A lone lysine, projecting from a helix, stood out among the mostly small side chains of the site studied here on the phosphocarrier protein HPr from Arthrobacter. Beside the helix ran the protein's N-terminal strand. The binder was a nanobody, and each variant carried one edit to the working design, the best obtained up to that point. All complexes were models, and every binding outcome was a prediction drawn from them rather than a measurement.

Target sequence: MEVSVVVANPRGVHAMLAVRIAAIADGFSGRVFLRLASDPNHSVDASQVTSILSLGAGTDEVVTISCDGPGAEKTVAALVAVLTDVD

Starting nanobody, numbered sequentially rather than by an antibody scheme: DVQLVESGGGLVQPGGSLRLSCAASGRTFSDYAMGWFRQAPGKEREFVVAISSSGLRADAVSLEGRFTISRDNAKNTVYLQINSLRPEDTAVYYCASTEWRRGRVSPDIDPYDYWGQGTLVTVSS

Predicted structure:
């Protein structure tokens, strides 16, 4: 399953969001990847906070989530919720 | 309660374009996330695109950006513009909604409380 979503947080994907993303990805039995839609050659493992931060995903940028296997739909939905959270 | 009615489906040729509409009735359209899903014959219902109450989008990447969601709050209507139609796009297209005050969207089917009856899009081979 592969879904694109716009980063809603005014600070982009900063350290606290990256920690939440990594926790969700670590709970999935397979692998979760993130990339910027603008940089399709830079895909990172979403279970690693430093890798997530290396994307440099800013506000209003499009992030693509790739996740395959049982439970992928729920995992992607949880990641979309984090990426769209503005609180 | 929210009631959703899809329209605009029909028979189209490959390479063509089609615009689907989803008219929503209810207390407040602006508080709802809206999504489009589709179900091809013999397949499970799959995510196409969604838009939050604040205008944030989530898109299925496999559809290669050919599907564009928009909303018109004055008409309580959500649209799905489909371009470069292919035979594999043949499906019943469903509009879905759920109330999310924080502007969330979801590619998952489960959180959507309200569904339309669907509109059939047939792309000739």
């Amino acid at each position: 399953m592969e879904v694109s979503v716009v980063v809603a947080n005014p600070r982009g994907v900063h350290a606290m969001l990256a920690v939440r993303i990594a926790a969700i990805a670590d709970g999935f039995s397979g692998r979760v990847f993130l990339r910027l839609a603008s940089d399709p050659n830079h895909s990172v493992d979403a279970s690693q906070v430093t890798s997530i931060l290396s994307l440099g995903a800013g506000t209003d940028e499009v992030v693509t989530i790739s996740c395959d296997g049982p439970g992928a739909e729920k995992t992607v939905a949880a990641l979309v919720a984090v990426l769209t959270d503005v609180d | 309660d929210v009631q959703l009615v899809e329209s605009g489906g029909g028979l189209v040729q490959p390479g063509g374009s089609l615009r689907l509409s989803c008219a929503a009735s209810g207390r407040t359209f602006s508080d709802y996330a809206m999504g489009w899903f589709r179900q091809a014959p013999g397949k499970e219902r799959e995510f196409v695109v969604a838009i939050s109450s604040s205008g944030l989008r989530a898109d299925a990447v496999s559809l290669e950006g050919r599907f564009t969601i928009s909303r018109d709050n004055a008409k309580n209507t959500v649209y799905l513009q489909i371009n470069s139609l292919r035979p594999e796009d043949t499906a019943v297209y469903y509009c879905a909604s759920t109330e999310w005050r924080r502007g969330r969207v979801s590619p998952d089917i489960d959180p959507y409380d309200y569904w339309g009856q669907g509109t059939l899009v047939t792309v000739s081979s």

Initially, the binder's R57, D59 and V61 formed backbone hydrogen bonds with V6, S4 and E2 of the target strand. CDR3 lay against the helix, where the binder's D108 and D110 paired with the lysine, K74.

Modeling suggested that, upon the CDR3 edit D110N, the binder lost affinity. The aspartate had formed a salt bridge with the target's K74, and the variant could not be placed reliably. Asparagine is similar in shape but neutral, which pointed to the charge as important.

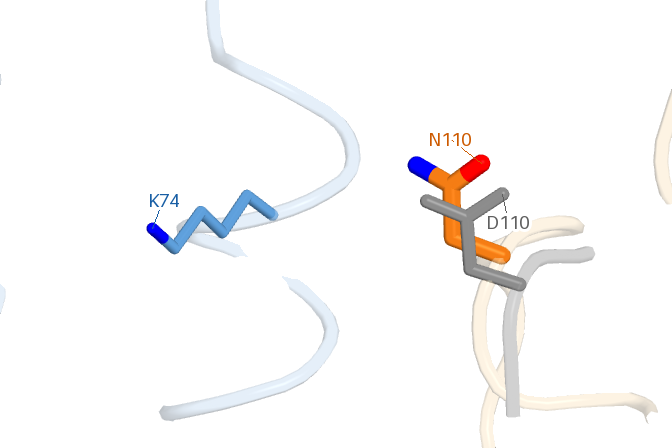
D110N near the target's K74, with the old side chain in gray, the new one in orange and target residues in blue. The close-ups each come from a single predicted structure, whose polar contacts are dashed; the discussion ignores those that don't recur across predictions.

When V105P was made in CDR3, the binder was predicted to bind better. Valine had only grazed the target's V5, V80 and T84, whereas proline packed against V80 and T84, perhaps by fixing a suitable bend in the loop. The binder's R104 gained a hydrogen bond to the backbone of A81, while its P107 lost contact with M1 and V80. This variant became the working design.

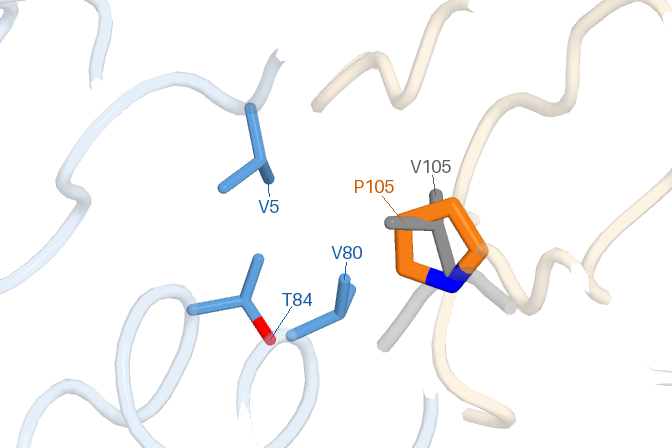
V105P with the target's V5, V80 and T84.

The R102F edit was computed to compromise affinity severely. This CDR3 arginine had paired with the target's D87 at the start but had no stable partner in the working design, so the contacts did not explain why phenylalanine left the binding mode uncertain.

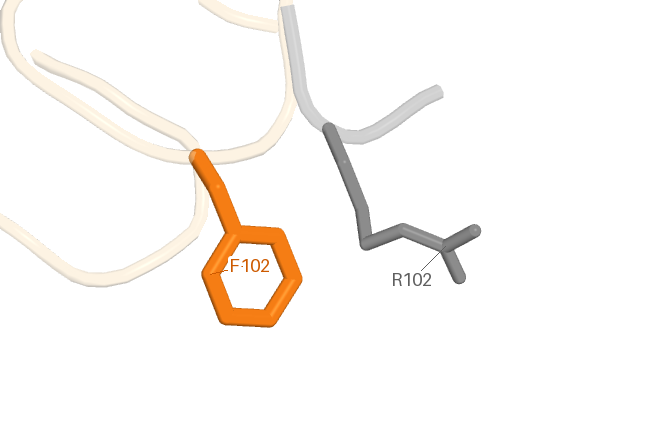
R102F, with no target residue near enough to be drawn.

Upon D108E in CDR3, the modeled binder lost much of its affinity, and no dependable complex emerged. Aspartate had rested against the target's E73 and K74, forming a salt bridge with the latter. Glutamate kept the charge, so its extra length was the likely difficulty.

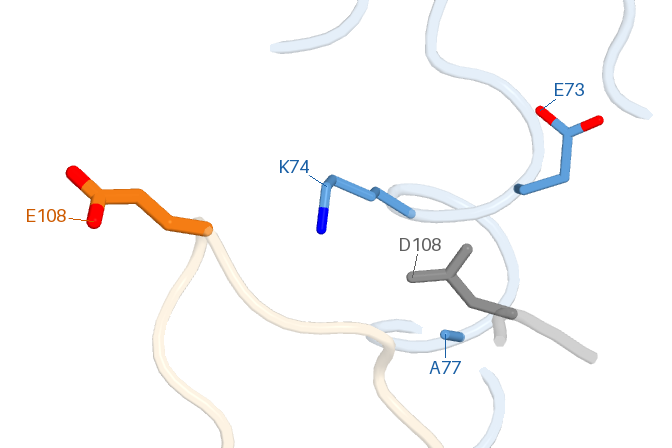
D108E with the target's E73, K74 and A77.

With S106R, also in CDR3, the binder was expected to bind far worse. Serine had only brushed the target's A77, and the arginine variant found no convincing position. A long cationic side chain may have been hard to accommodate so close to the helix and K74.

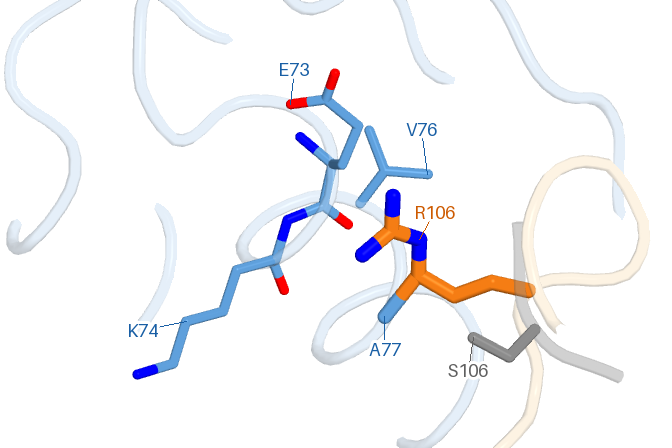
S106R with the target's E73, K74, V76 and A77.

The CDR2 edit L56P sharply reduced predicted affinity and left the complex ill defined. Leucine had packed against the target's A8 and T84. Proline has less reach, and it may also have distorted the backbone leading into the paired strand.

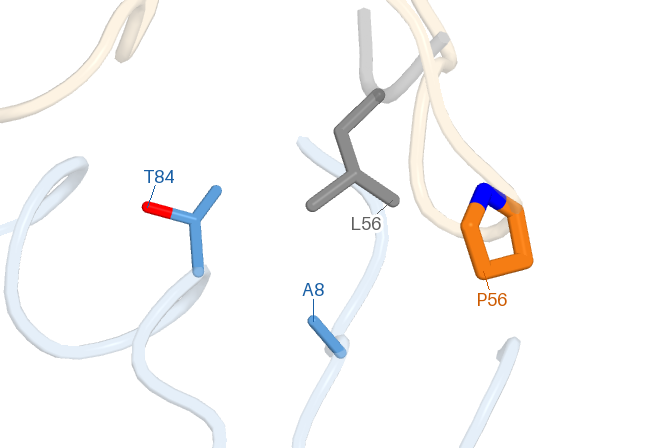
L56P with the target's A8 and T84.

Modeling indicated that P107G cost the binder a great deal of affinity. This CDR3 proline had bridged the target's strand and helix, contacting V3, V76 and A77. Glycine offers neither a nonpolar ring nor backbone restraint, and either loss could explain the absence of a reliable complex.

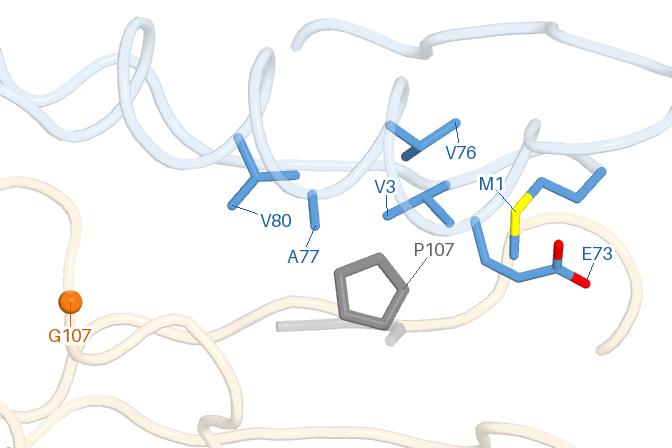
P107G with the target's M1, V3, E73, V76, A77 and V80.

If R104N was made in CDR3, the binder was predicted to bind about equally well. Like arginine, asparagine packed against the target's A81 and hydrogen-bonded to T84. The bond to the A81 backbone disappeared, while the binder's P107 regained V80. The long, charged side chain thus seemed dispensable, but the edit was not carried forward.

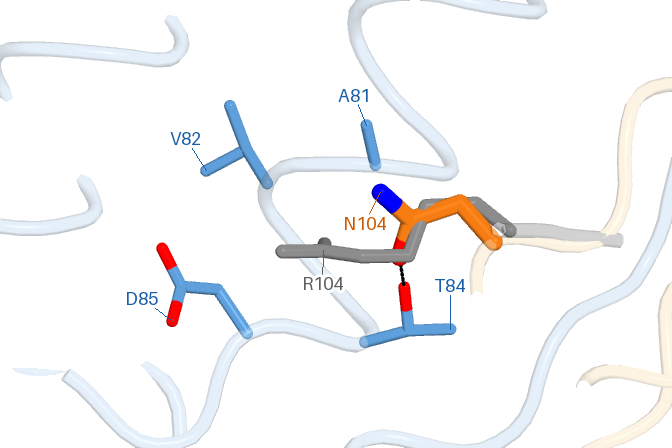
R104N with the target's A81, V82, T84 and D85.

The A58T edit in CDR2 greatly weakened computed binding. Alanine had sat in light contact with the target's V3, S4, V5 and V80, and the threonine variant could not be docked with confidence. A hydroxyl may have suited this largely nonpolar spot poorly, as may a branch next to the backbone.

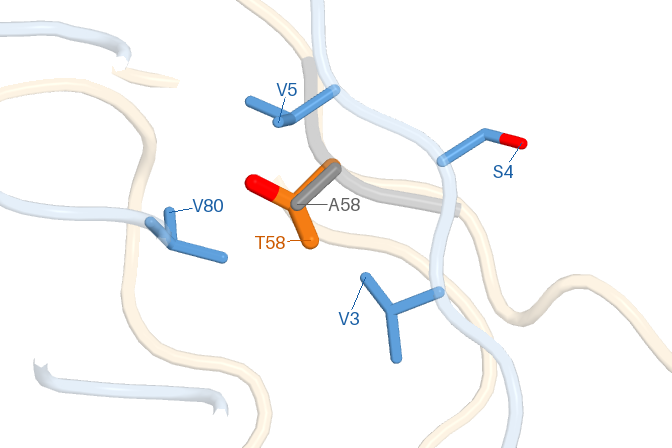
A58T with the target's V3, S4, V5 and V80.

In the models, P105L lowered the binder's affinity. Leucine still packed against the target's V80 and T84, and the binder's L56 and P107 gained contacts, but its R104 lost the hydrogen bond to A81 and its D108 no longer rested on E73. These shifts suggested that proline shaped CDR3 as well as covering the helix.

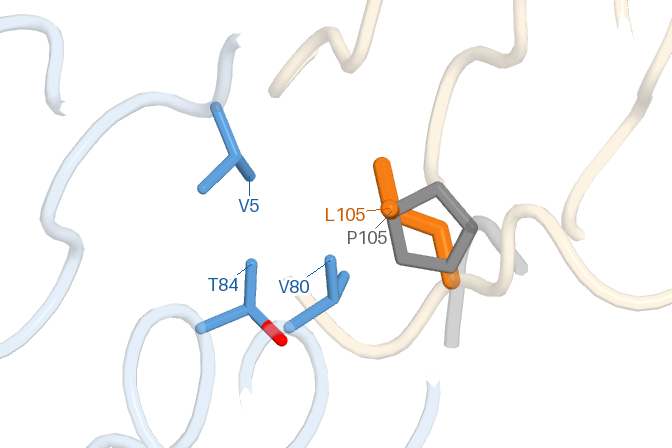
P105L with the target's V5, V80 and T84.

With P105G at the same position, the binder was predicted to bind much worse, and its placement became doubtful. Glycine removed both the ring that had lain on the target's V80 and T84 and the constraint on the loop, consistent with a larger penalty than leucine's.

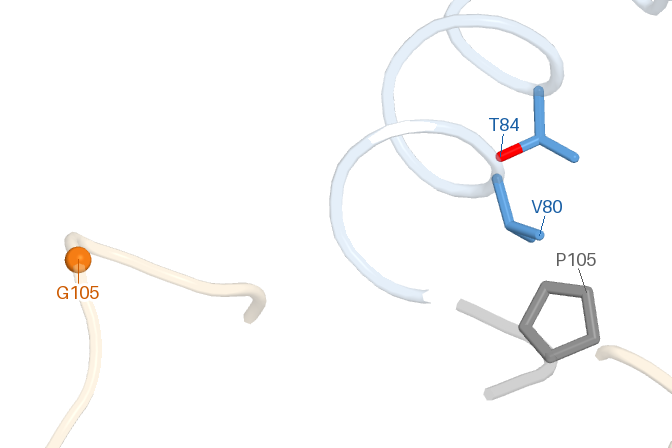
P105G with the target's V80 and T84.

The D110T edit was computed to compromise affinity heavily, with no trustworthy arrangement of the two proteins. Like asparagine, threonine could not replace the salt bridge to the target's K74. Its branched shape may have imposed a further cost on CDR3.

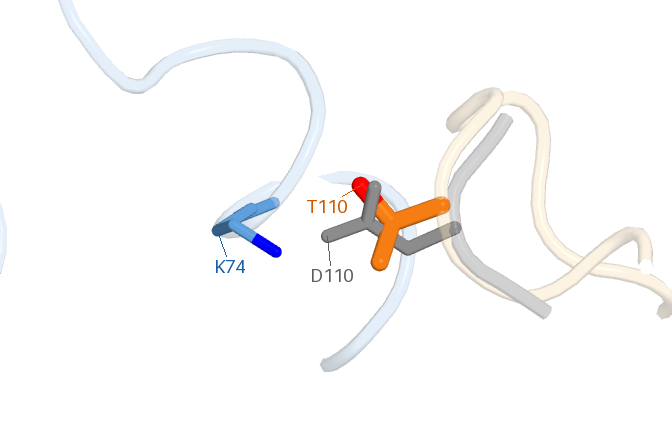
D110T with the target's K74.

Modeling suggested that, upon R57L in CDR2, affinity fell steeply. Arginine had made only glancing contact with the target's S4, V5 and V6 in the working design. The contacts therefore gave no clear reason why the leucine variant lacked a settled binding mode.

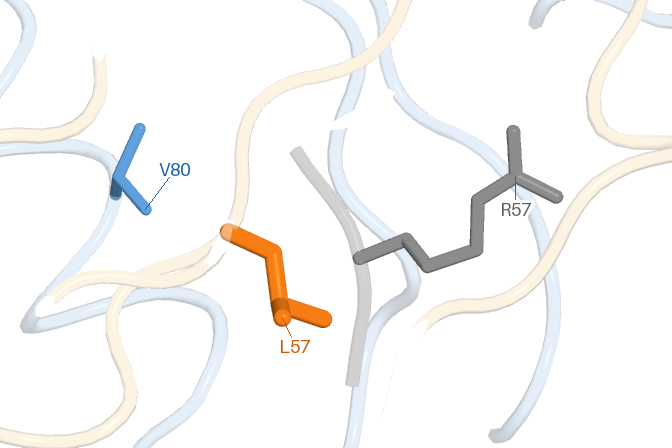
R57L with the target's V80.

When P105H was introduced, the binder was expected to bind far more weakly, and the complex was not reliably modeled. Histidine is bulkier and more polar than proline, and probably fitted poorly over the target's V80 and T84 while also freeing the CDR3 backbone.

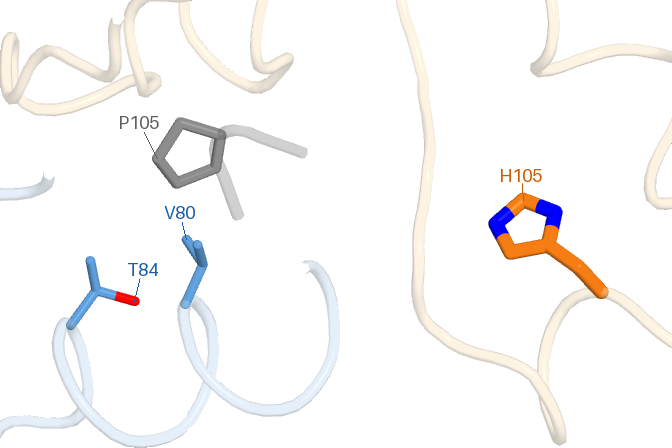
P105H with the target's V80 and T84.

The D108R edit strongly impaired predicted affinity and yielded no credible complex. It put a positive charge where aspartate had paired with the target's K74. Repulsion was plausible, but since glutamate had also fared badly, excess length may have been enough.

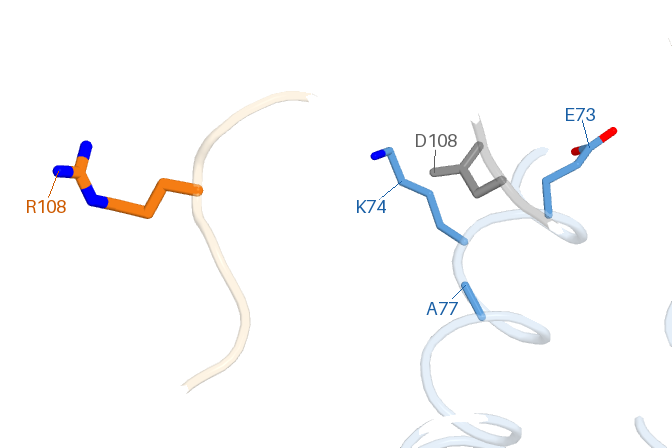
D108R with the target's E73, K74 and A77.

Upon R104S, the modeled binder gained affinity. Serine kept the packing against the target's A81 but neither of arginine's hydrogen bonds. Elsewhere in CDR3, W100 came to rest on the target's A77 and A81, and R101 on A81, although D108 lost its salt bridge to K74. The small side chain may have let the loop settle against the helix in a way that arginine and asparagine had not. This variant became the working design.

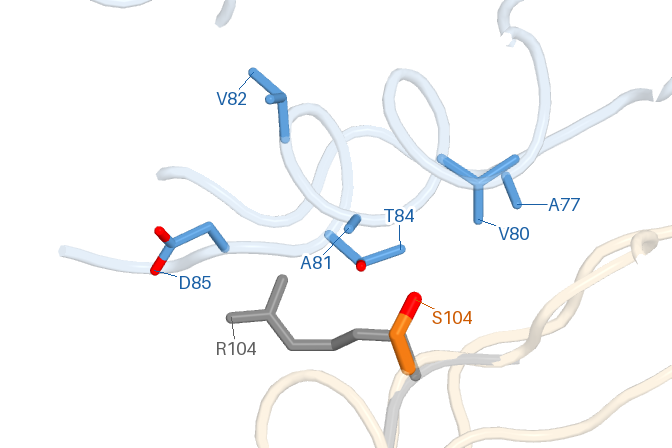
R104S with the target's A77, V80, A81, V82, T84 and D85.

If D108L was made, the binder was predicted to bind far worse, with no well-supported placement. Aspartate still lay against the target's E73 and K74, even without the salt bridge, and nonpolar leucine was presumably a poor neighbor for these charged residues.

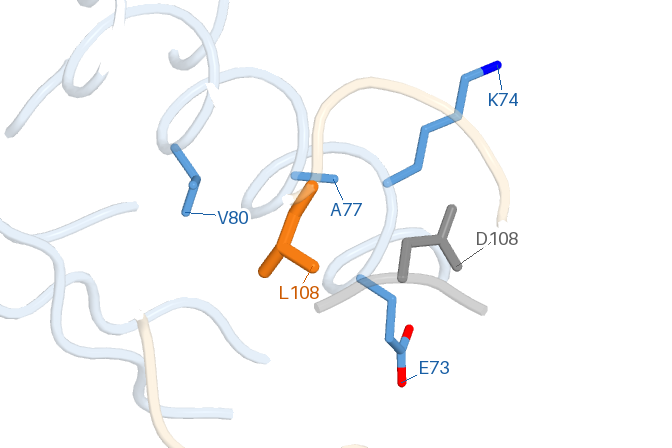
D108L with the target's E73, K74, A77 and V80.

The L56I edit spared computed affinity. Isoleucine covered the target's A8 and T84 as leucine had, and the binder's A58 gained contact with V5. Unlike proline, either aliphatic isomer appeared to serve this CDR2 position. The working design was left unchanged.

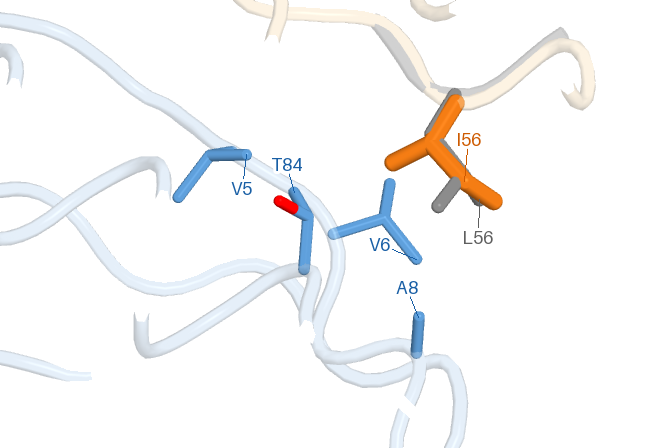
L56I with the target's V5, V6, A8 and T84.

Modeling suggested that, upon A58L, the binder roughly retained its affinity. Leucine packed against the target's V3, V5 and V80, which alanine had merely skimmed, and the binder's P107 reached M1. However, the binder's L56 lost A8, its P105 lost T84 and its P107 lost V3, so gains and losses may have cancelled. Bulk alone was thus unlikely to explain the threonine result. The edit was not adopted.

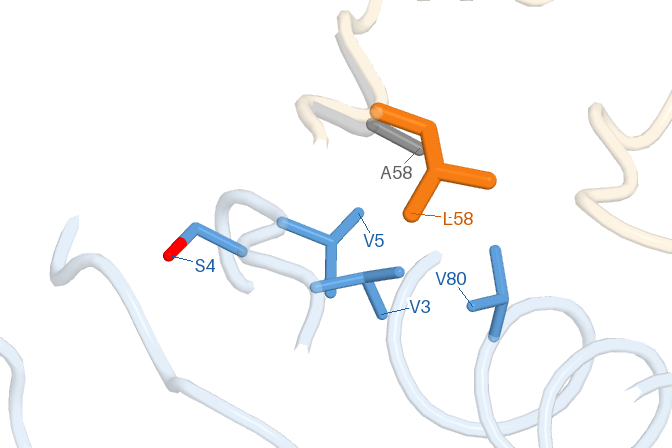
A58L with the target's V3, S4, V5 and V80.

The best design overall combined V105P and R104S. It was predicted to bind far better than the starting nanobody, although its modeled interface was only moderately certain.

Final sequence: DVQLVESGGGLVQPGGSLRLSCAASGRTFSDYAMGWFRQAPGKEREFVVAISSSGLRADAVSLEGRFTISRDNAKNTVYLQINSLRPEDTAVYYCASTEWRRGSPSPDIDPYDYWGQGTLVTVSS

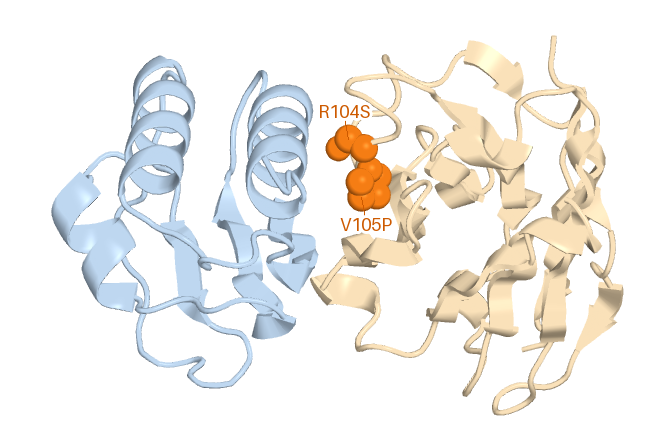
The final complex, with the target in pale blue, the binder in pale orange and the side chains changed from the start as orange spheres.

Taken together, the predictions favored a binder that paired with the target's exposed strand and laid a compact CDR3 across the adjacent helix. The binder's D59 and V61 supplied backbone hydrogen bonds to S4 and E2, and its F47 covered V3. In CDR2, the models favored leucine or isoleucine at 56, against the target's A8 and T84, and alanine or leucine at 58. In CDR3, they favored proline at 105, over V80 and T84, and at 107, between strand and helix. A small serine at 104 accompanied packing of the binder's W100 and R101 around the target's A81. Aspartate was preferred to every replacement tried at 108 and 110, near K74, although the final model showed no steady salt bridge there.

The predictions disfavored glycine in place of either proline, leucine or histidine at 105, proline at 56, threonine at 58 and arginine at 106, as well as a longer or nonpolar side chain at 108 and a neutral one at 110. They also argued against hydrophobic replacements for the binder's R57 and R102, despite how little contact either made with the target.